The target is a SufE family protein from Chloroflexota.

Target sequence: MALSNKLQEIIDDIASMSREEKLETLIAYAESFPDLPERFKAEKEKMEPVPECMTPVFLIAEKDSDNGIHFYFDIPKQSPTVRGLASILLNGLDGCTLEEIISVPVDFYLPMNLQEAISQQRINGFVGVLAHMKQAAVNAR

Starting binder: SPEIRRLYKEFLEVVEAHEAKYGHHGEGFDGYSWPELAKMYIILMRIRRLMKERGLEEIEPEFAEKVEKAYHLTLEARRKKL

A model of the two together, with the target as the first chain:
Amino acid sequence: MALSNKLQEIIDDIASMSREEKLETLIAYAESFPDLPERFKAEKEKMEPVPECMTPVFLIAEKDSDNGIHFYFDIPKQSPTVRGLASILLNGLDGCTLEEIISVPVDFYLPMNLQEAISQQRINGFVGVLAHMKQAAVNAR
Amino acid sequence: SPEIRRLYKEFLEVVEAHEAKYGHHGEGFDGYSWPELAKMYIILMRIRRLMKERGLEEIEPEFAEKVEKAYHLTLEARRKKL
Repeated sequence: MALSNKLQEIIDDIASMSREEKLETLIAYAESFPDLPERFKAEKEKMEPVPECMTPVFLIAEKDSDNGIHFYFDIPKQSPTVRGLASILLNGLDGCTLEEIISVPVDFYLPMNLQEAISQQRINGFVGVLAHMKQAAVNAR
Repeated sequence: SPEIRRLYKEFLEVVEAHEAKYGHHGEGFDGYSWPELAKMYIILMRIRRLMKERGLEEIEPEFAEKVEKAYHLTLEARRKKL
């Protein structure tokens, strides 16, 4: 069972951090989160909701000519923890193949020890985002 | 380490892009945007982890000092925005 190199690097970074550093890092990932491209604003109905997040989170995936899968999210700026968690998955998995994405185990996050920094509800949302990224990747054209 | 050097070059690209747009403002990163400071922080945290993993024998002391100074300046600028 192998994670993408990019996702594994992020997991290793956060696993090495104090509680305070984890929180700062989540804020940093939330602040670096890309805006939704204009073309999806007119096609919002094609995006899939992520109900586990308890905020209005939507995503869509597209496959490029090299079979890399690209993800696009719409997440409110008022939801920085959710944005930070999604940003970690985006940075870790964007451009990966379908096989790489579906191979990520559901418990990928355990080494990060996130429960010292964020609520279990937020961790459940993090796992939910991965599950929906896998589903979107399977459906990507 | 080529990975650490590549990451530091990536950090410098953020700084250079900012300076090309707004000019050089001395040593600190006060006035940088939230996205700029976020990217800088993430890159520097990874460099710091990799330096710890590889040990002192592989890292030039002068380079390690530059990384630590950049990290603290970045963190200071982020704190001032709060």

All structures and binding effects described here are computed predictions, and none has been measured.

## Variant 1

Tyr41→Asn/Arg79→Tyr replaces a binder tyrosine that lies against target Glu24 and Thr25, and an arginine that forms a salt bridge with Glu24. The pair is predicted to be strongly deleterious, leaving no reliable binding pose. Losing both the ring's broad surface and a positive charge may be responsible.

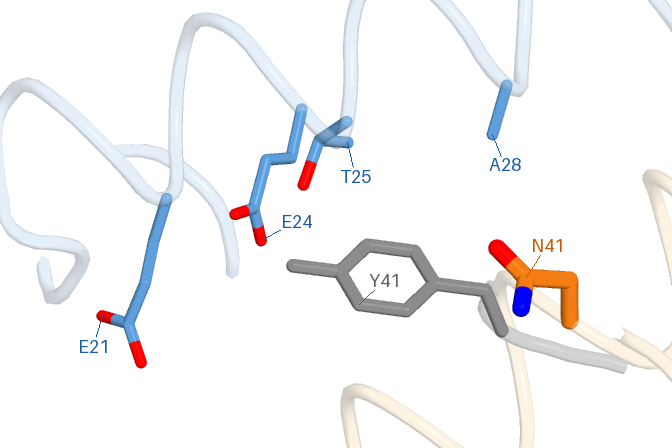
Tyr41→Asn near target Glu24 and Thr25, with the old side chain gray, the new one orange and target residues blue. Here and below, any dashes link polar atoms that lie close in one sampled model; the text follows the consensus of the predictions, so the two can differ.

## Variant 2

In Leu75→Tyr/Arg78→Lys, both original residues meet target Glu24: Leu75 by packing, and Arg78, which also touches Ala28, by a salt bridge. The change is predicted to be deleterious. The Glu24 contacts survive, but Lys78 misses Ala28 and binder Tyr41 loses Thr25, so retaining the charge may not preserve the fit.

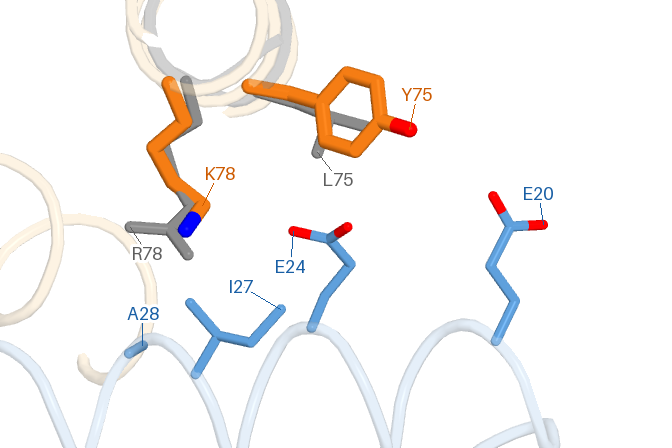
Leu75→Tyr/Arg78→Lys near target Glu24 and Ala28.

## Variant 3

Met45→Tyr/Arg78→Asn alters a methionine resting on target Met17 and Glu21, and the arginine paired with Glu24. This is predicted to be damaging. The binder docks differently, with Tyr45 on target Leu110 and Asn78 on Val106, perhaps because lost charge or added bulk disfavors the original site.

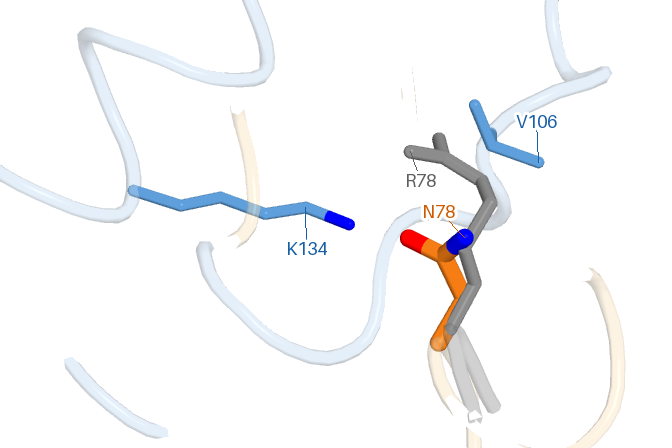
Arg78→Asn near target Val106 and Lys134, with the old binder overlaid on the variant's pose.

## Variant 4

Met45→Tyr/Arg48→Asn/Leu50→Ala combines the same substitution opposite target Met17 and Glu21 with changes to Arg48, which grazes Glu21, and Leu50, which has no lasting target contact. The set is predicted to be severely damaging, and no dependable pose emerges. Tyrosine may crowd the interface, though its effect is not isolated.

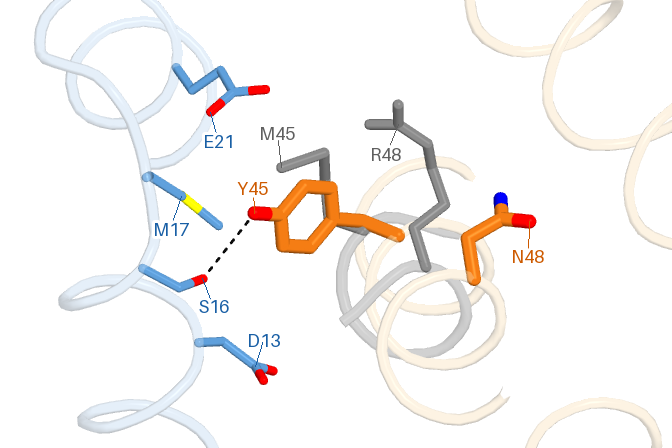
Met45→Tyr/Arg48→Asn near target Met17 and Glu21.

## Variant 5

Pro35→Asn/Ile42→Phe/Leu50→Arg includes one close contact, Ile42 on target Ala28 and Tyr29. Pro35 only brushes Glu31, and Leu50 has no steady partner. Together they are predicted to be highly deleterious, with docking left uncertain. A rigid phenyl ring may be too large for the space isoleucine fills.

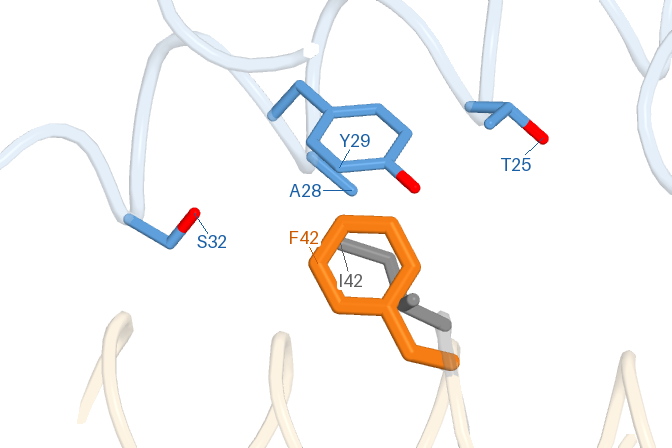
Ile42→Phe near target Ala28 and Tyr29.

## Variant 6

Ala38→Pro/Tyr41→Ile/Arg78→Asn changes residues facing one target helix: Ala38 meets Ala28, Tyr41 covers Glu24 and Thr25, and Arg78 reaches Glu24 and Ala28. The result is predicted to be strongly damaging. No convincing complex forms, possibly because proline distorts the binder's second helix while a ring and a charge disappear.

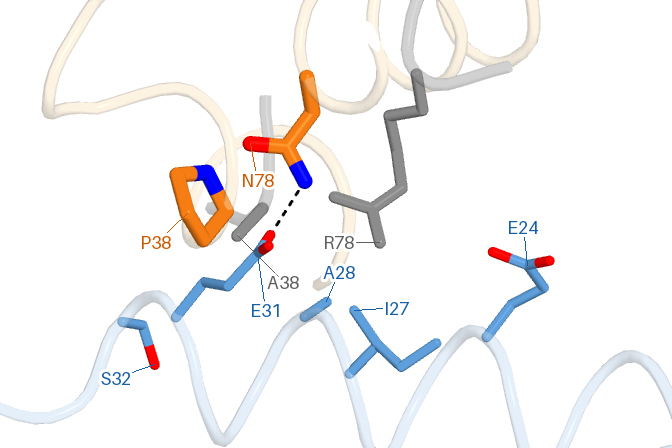
Ala38→Pro/Arg78→Asn near target Glu24, Ala28 and Glu31.

## Variant 7

Tyr41→Met/Ile42→Phe/Arg78→Met puts hydrophobic side chains at positions that contact target Glu24, Thr25, Ala28 and Tyr29. The combination is predicted to be very deleterious and gives no trustworthy pose. Methionine cannot form a salt bridge, and the new shapes may pack poorly.

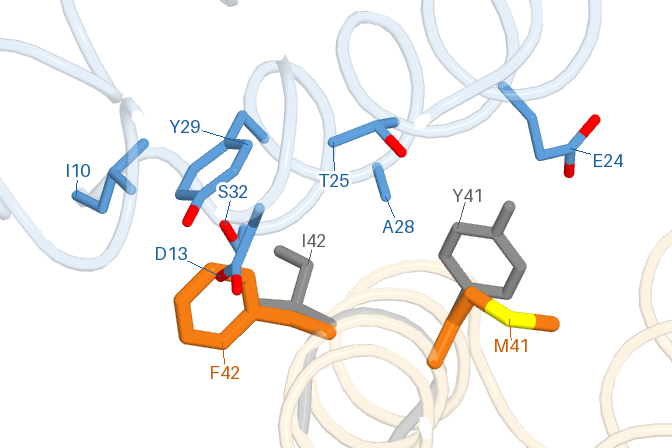
Tyr41→Met/Ile42→Phe overlaid on the earlier pose, near target Glu24, Thr25, Ala28 and Tyr29.

## Variant 8

Tyr41→His/Arg49→Glu shrinks the ring over target Glu24 and Thr25 and reverses a charge. Arg49 forms salt bridges with target Glu9 and Asp13 and lies along Asp12 and Ser16. This pairing is predicted to be severely deleterious, with no well-defined pose. The acidic patch would probably repel glutamate.

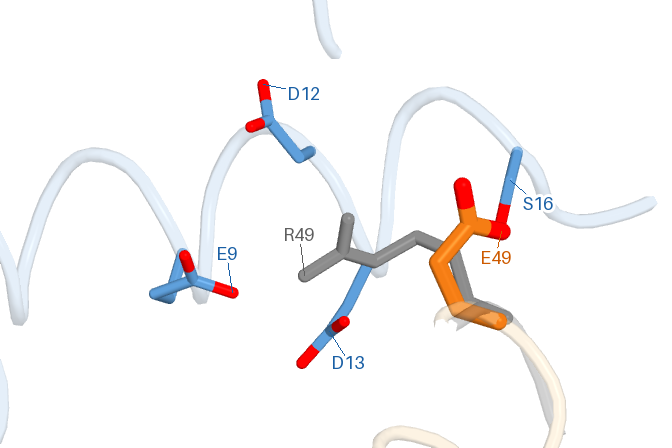
Arg49→Glu overlaid on the earlier pose, near target Glu9, Asp12 and Asp13.

## Variant 9

Arg49→Met/Arg78→Ala removes the arginine paired with target Glu9 and Asp13 and another paired with Glu24. It is predicted to be highly damaging, and the binder cannot be placed reliably. Even without a charge reversal, losing attraction to these acidic patches appears costly.

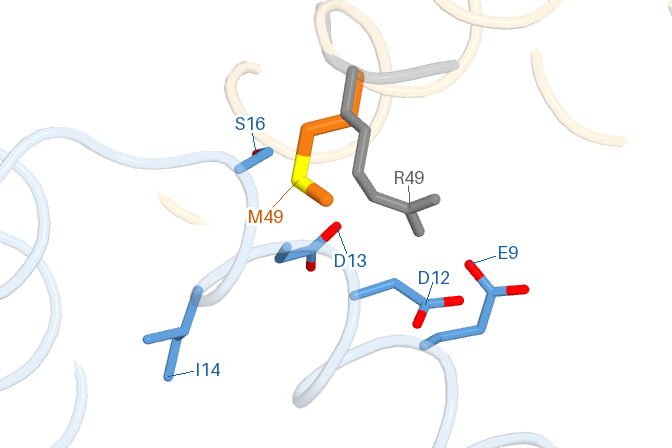
Arg49→Met overlaid on the earlier pose, near target Glu9, Asp13 and Ser16.

## Variant 10

Tyr41→Lys/Ile42→Glu/Arg79→Met charges the positions that pack on target Glu24, Thr25, Ala28 and Tyr29, and removes Arg79's bridge to Glu24. The variant is predicted to be strongly deleterious, again without a credible pose. Burying glutamate against Ala28 and Tyr29 would likely cost hydration with little in return.

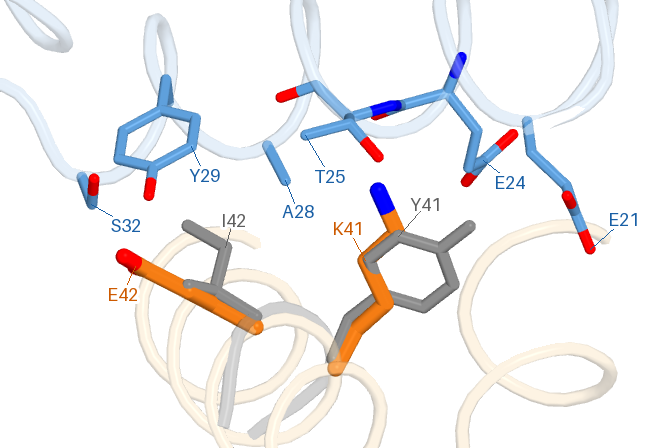
Tyr41→Lys/Ile42→Glu overlaid on the earlier pose, near target Glu24, Ala28 and Tyr29.

## Variant 11

Pro35→Lys/Ile42→Leu replaces the proline that skims target Glu31 and the isoleucine on Ala28 and Tyr29. The pair is predicted to be beneficial and becomes the running best. Leu42 keeps those contacts, and Lys35 hydrogen-bonds to the backbone of target Phe33. Binder Ala38 now reaches Glu31, while Tyr41 gains packing on Ala28 and a hydrogen bond to Thr25. The helix seems to sit more snugly, which either substitution could explain.

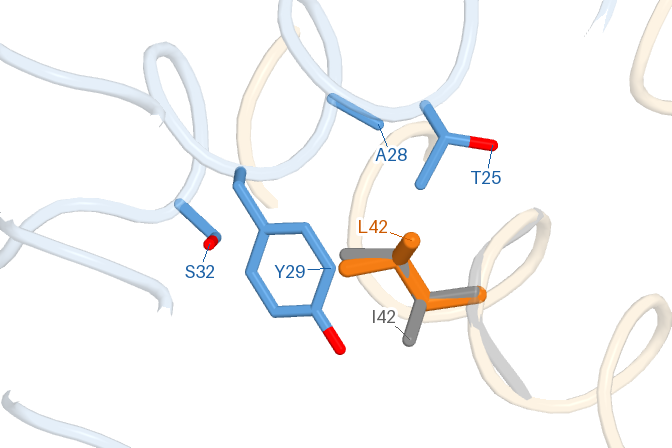
Ile42→Leu near target Ala28 and Tyr29.

## Variant 12

Glu3→Gln/Gly31→Leu changes a first-helix residue and a loop residue, neither in steady contact with the target. The effect is predicted to be neutral, so the running best stays. Gln3 just touches target Glu9 and Leu31 finds no partner, suggesting both are peripheral.

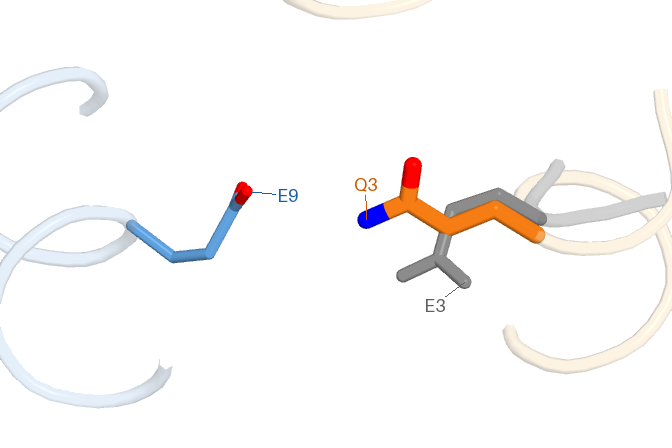
Glu3→Gln near target Glu9.

## Variant 13

Met45→Ala/Leu82→Gln trims the side chain on target Met17 and Glu21 and makes the binder's last residue, which lacks a target partner, polar. This is predicted to be advantageous and is carried forward. Ala45 only grazes Met17, binder Arg48 gains a salt bridge with Glu21, and Arg79 loses its bridge to Glu24. The smaller side chain may give Arg48 room, though Gln82 could also contribute.

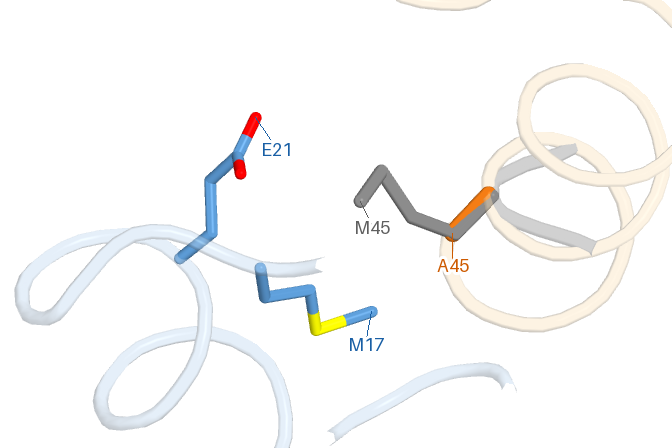
Met45→Ala near target Met17 and Glu21.

## Variant 14

Arg46→Ser/Arg49→Asn shortens and neutralizes the arginines facing target Glu9 and Asp13. Arg46 touches both and bridges to Asp13, while Arg49 bridges to each. The change is predicted to be severely damaging, with no reliable docking. Short polar groups probably lack the reach and charge this patch needs.

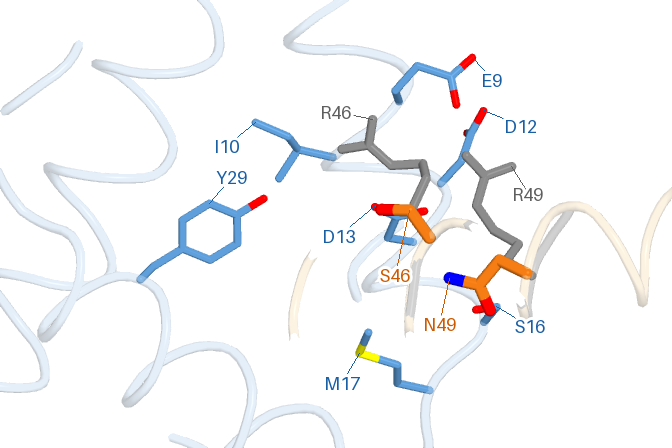
Arg46→Ser/Arg49→Asn overlaid on the earlier pose, near target Glu9 and Asp13.

## Variant 15

Trp34→Pro/Lys39→Ile/Lys52→Arg replaces a tryptophan lying on target Glu31 and two lysines without persistent target contacts. The set is predicted to be beneficial and becomes the running best. Pro34 scarcely meets Glu31, Ile39 brushes Ser32, Arg52 has no steady partner, and binder Lys35 now packs on Ser32. These small shifts do not clearly explain the gain.

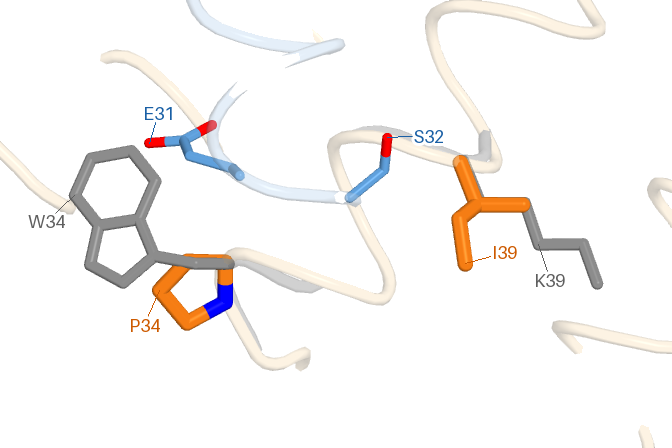
Trp34→Pro/Lys39→Ile near target Glu31 and Ser32.

## Variant 16

Ala38→Met/Leu42→Gln enlarges the residue against target Ala28 and Glu31 and makes the one on Ala28 and Tyr29 polar. It is predicted to be strongly deleterious and is not kept. No dependable pose remains, plausibly because methionine crowds a close approach while glutamine weakens hydrophobic packing.

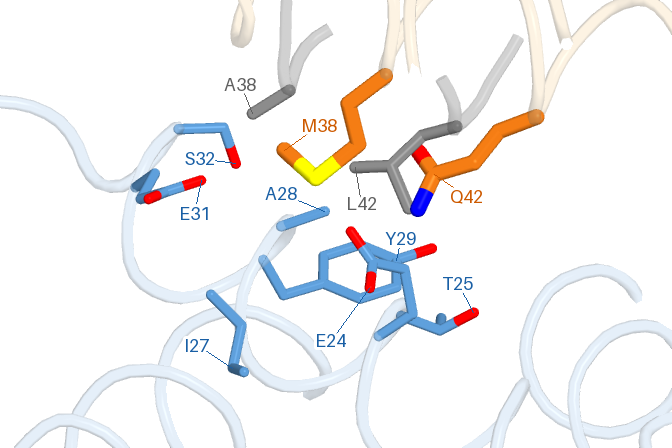
Ala38→Met/Leu42→Gln overlaid on the earlier pose, near target Ala28, Tyr29 and Glu31.

## The final design

The overall best is variant 15, which also carries the substitutions of variants 11 and 13. It is predicted to bind far better than the starting design, with a confidently modelled interface.

Final binder: SPEIRRLYKEFLEVVEAHEAKYGHHGEGFDGYSPKELAIMYLILARIRRLMRERGLEEIEPEFAEKVEKAYHLTLEARRKKQ

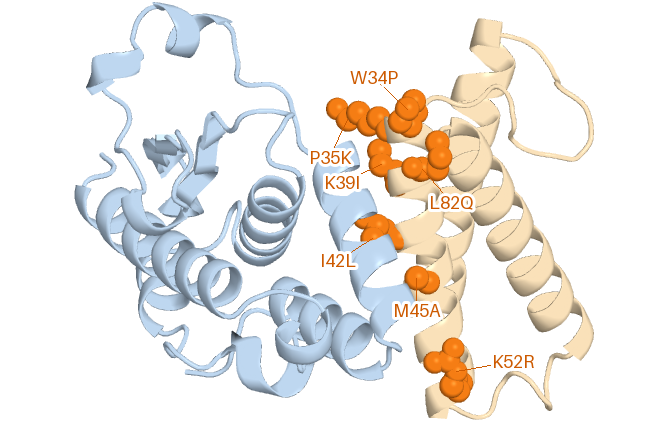
The final complex, with the target pale blue, the binder pale orange and side chains that differ from the start as orange spheres.

## What the target wants

The predictions favor a closely fitting helix flanked by positive charge, although every variant combines substitutions, so individual preferences are inferred. Around target Thr25, Ala28 and Tyr29, they favor a small residue at binder position 38, tyrosine at 41 for packing and hydrogen bonding, and a medium aliphatic residue such as leucine at 42.

On one side, binder Arg46 and Arg49 pair with the target's acidic Glu9 and Asp13 patch. On the other, Arg78 bridges to target Glu24 and Glu31, with Leu75 packing on Glu24. Binder Lys35 adds contact with Ser32, whereas the bulk of Trp34 and Met45 and the Arg79 salt bridge appear dispensable.

The predictions disfavor variants that replace Tyr41 or the arginines at 46, 49 and 78, put proline or methionine at 38, place an aromatic or polar residue at 42, or introduce tyrosine at 45.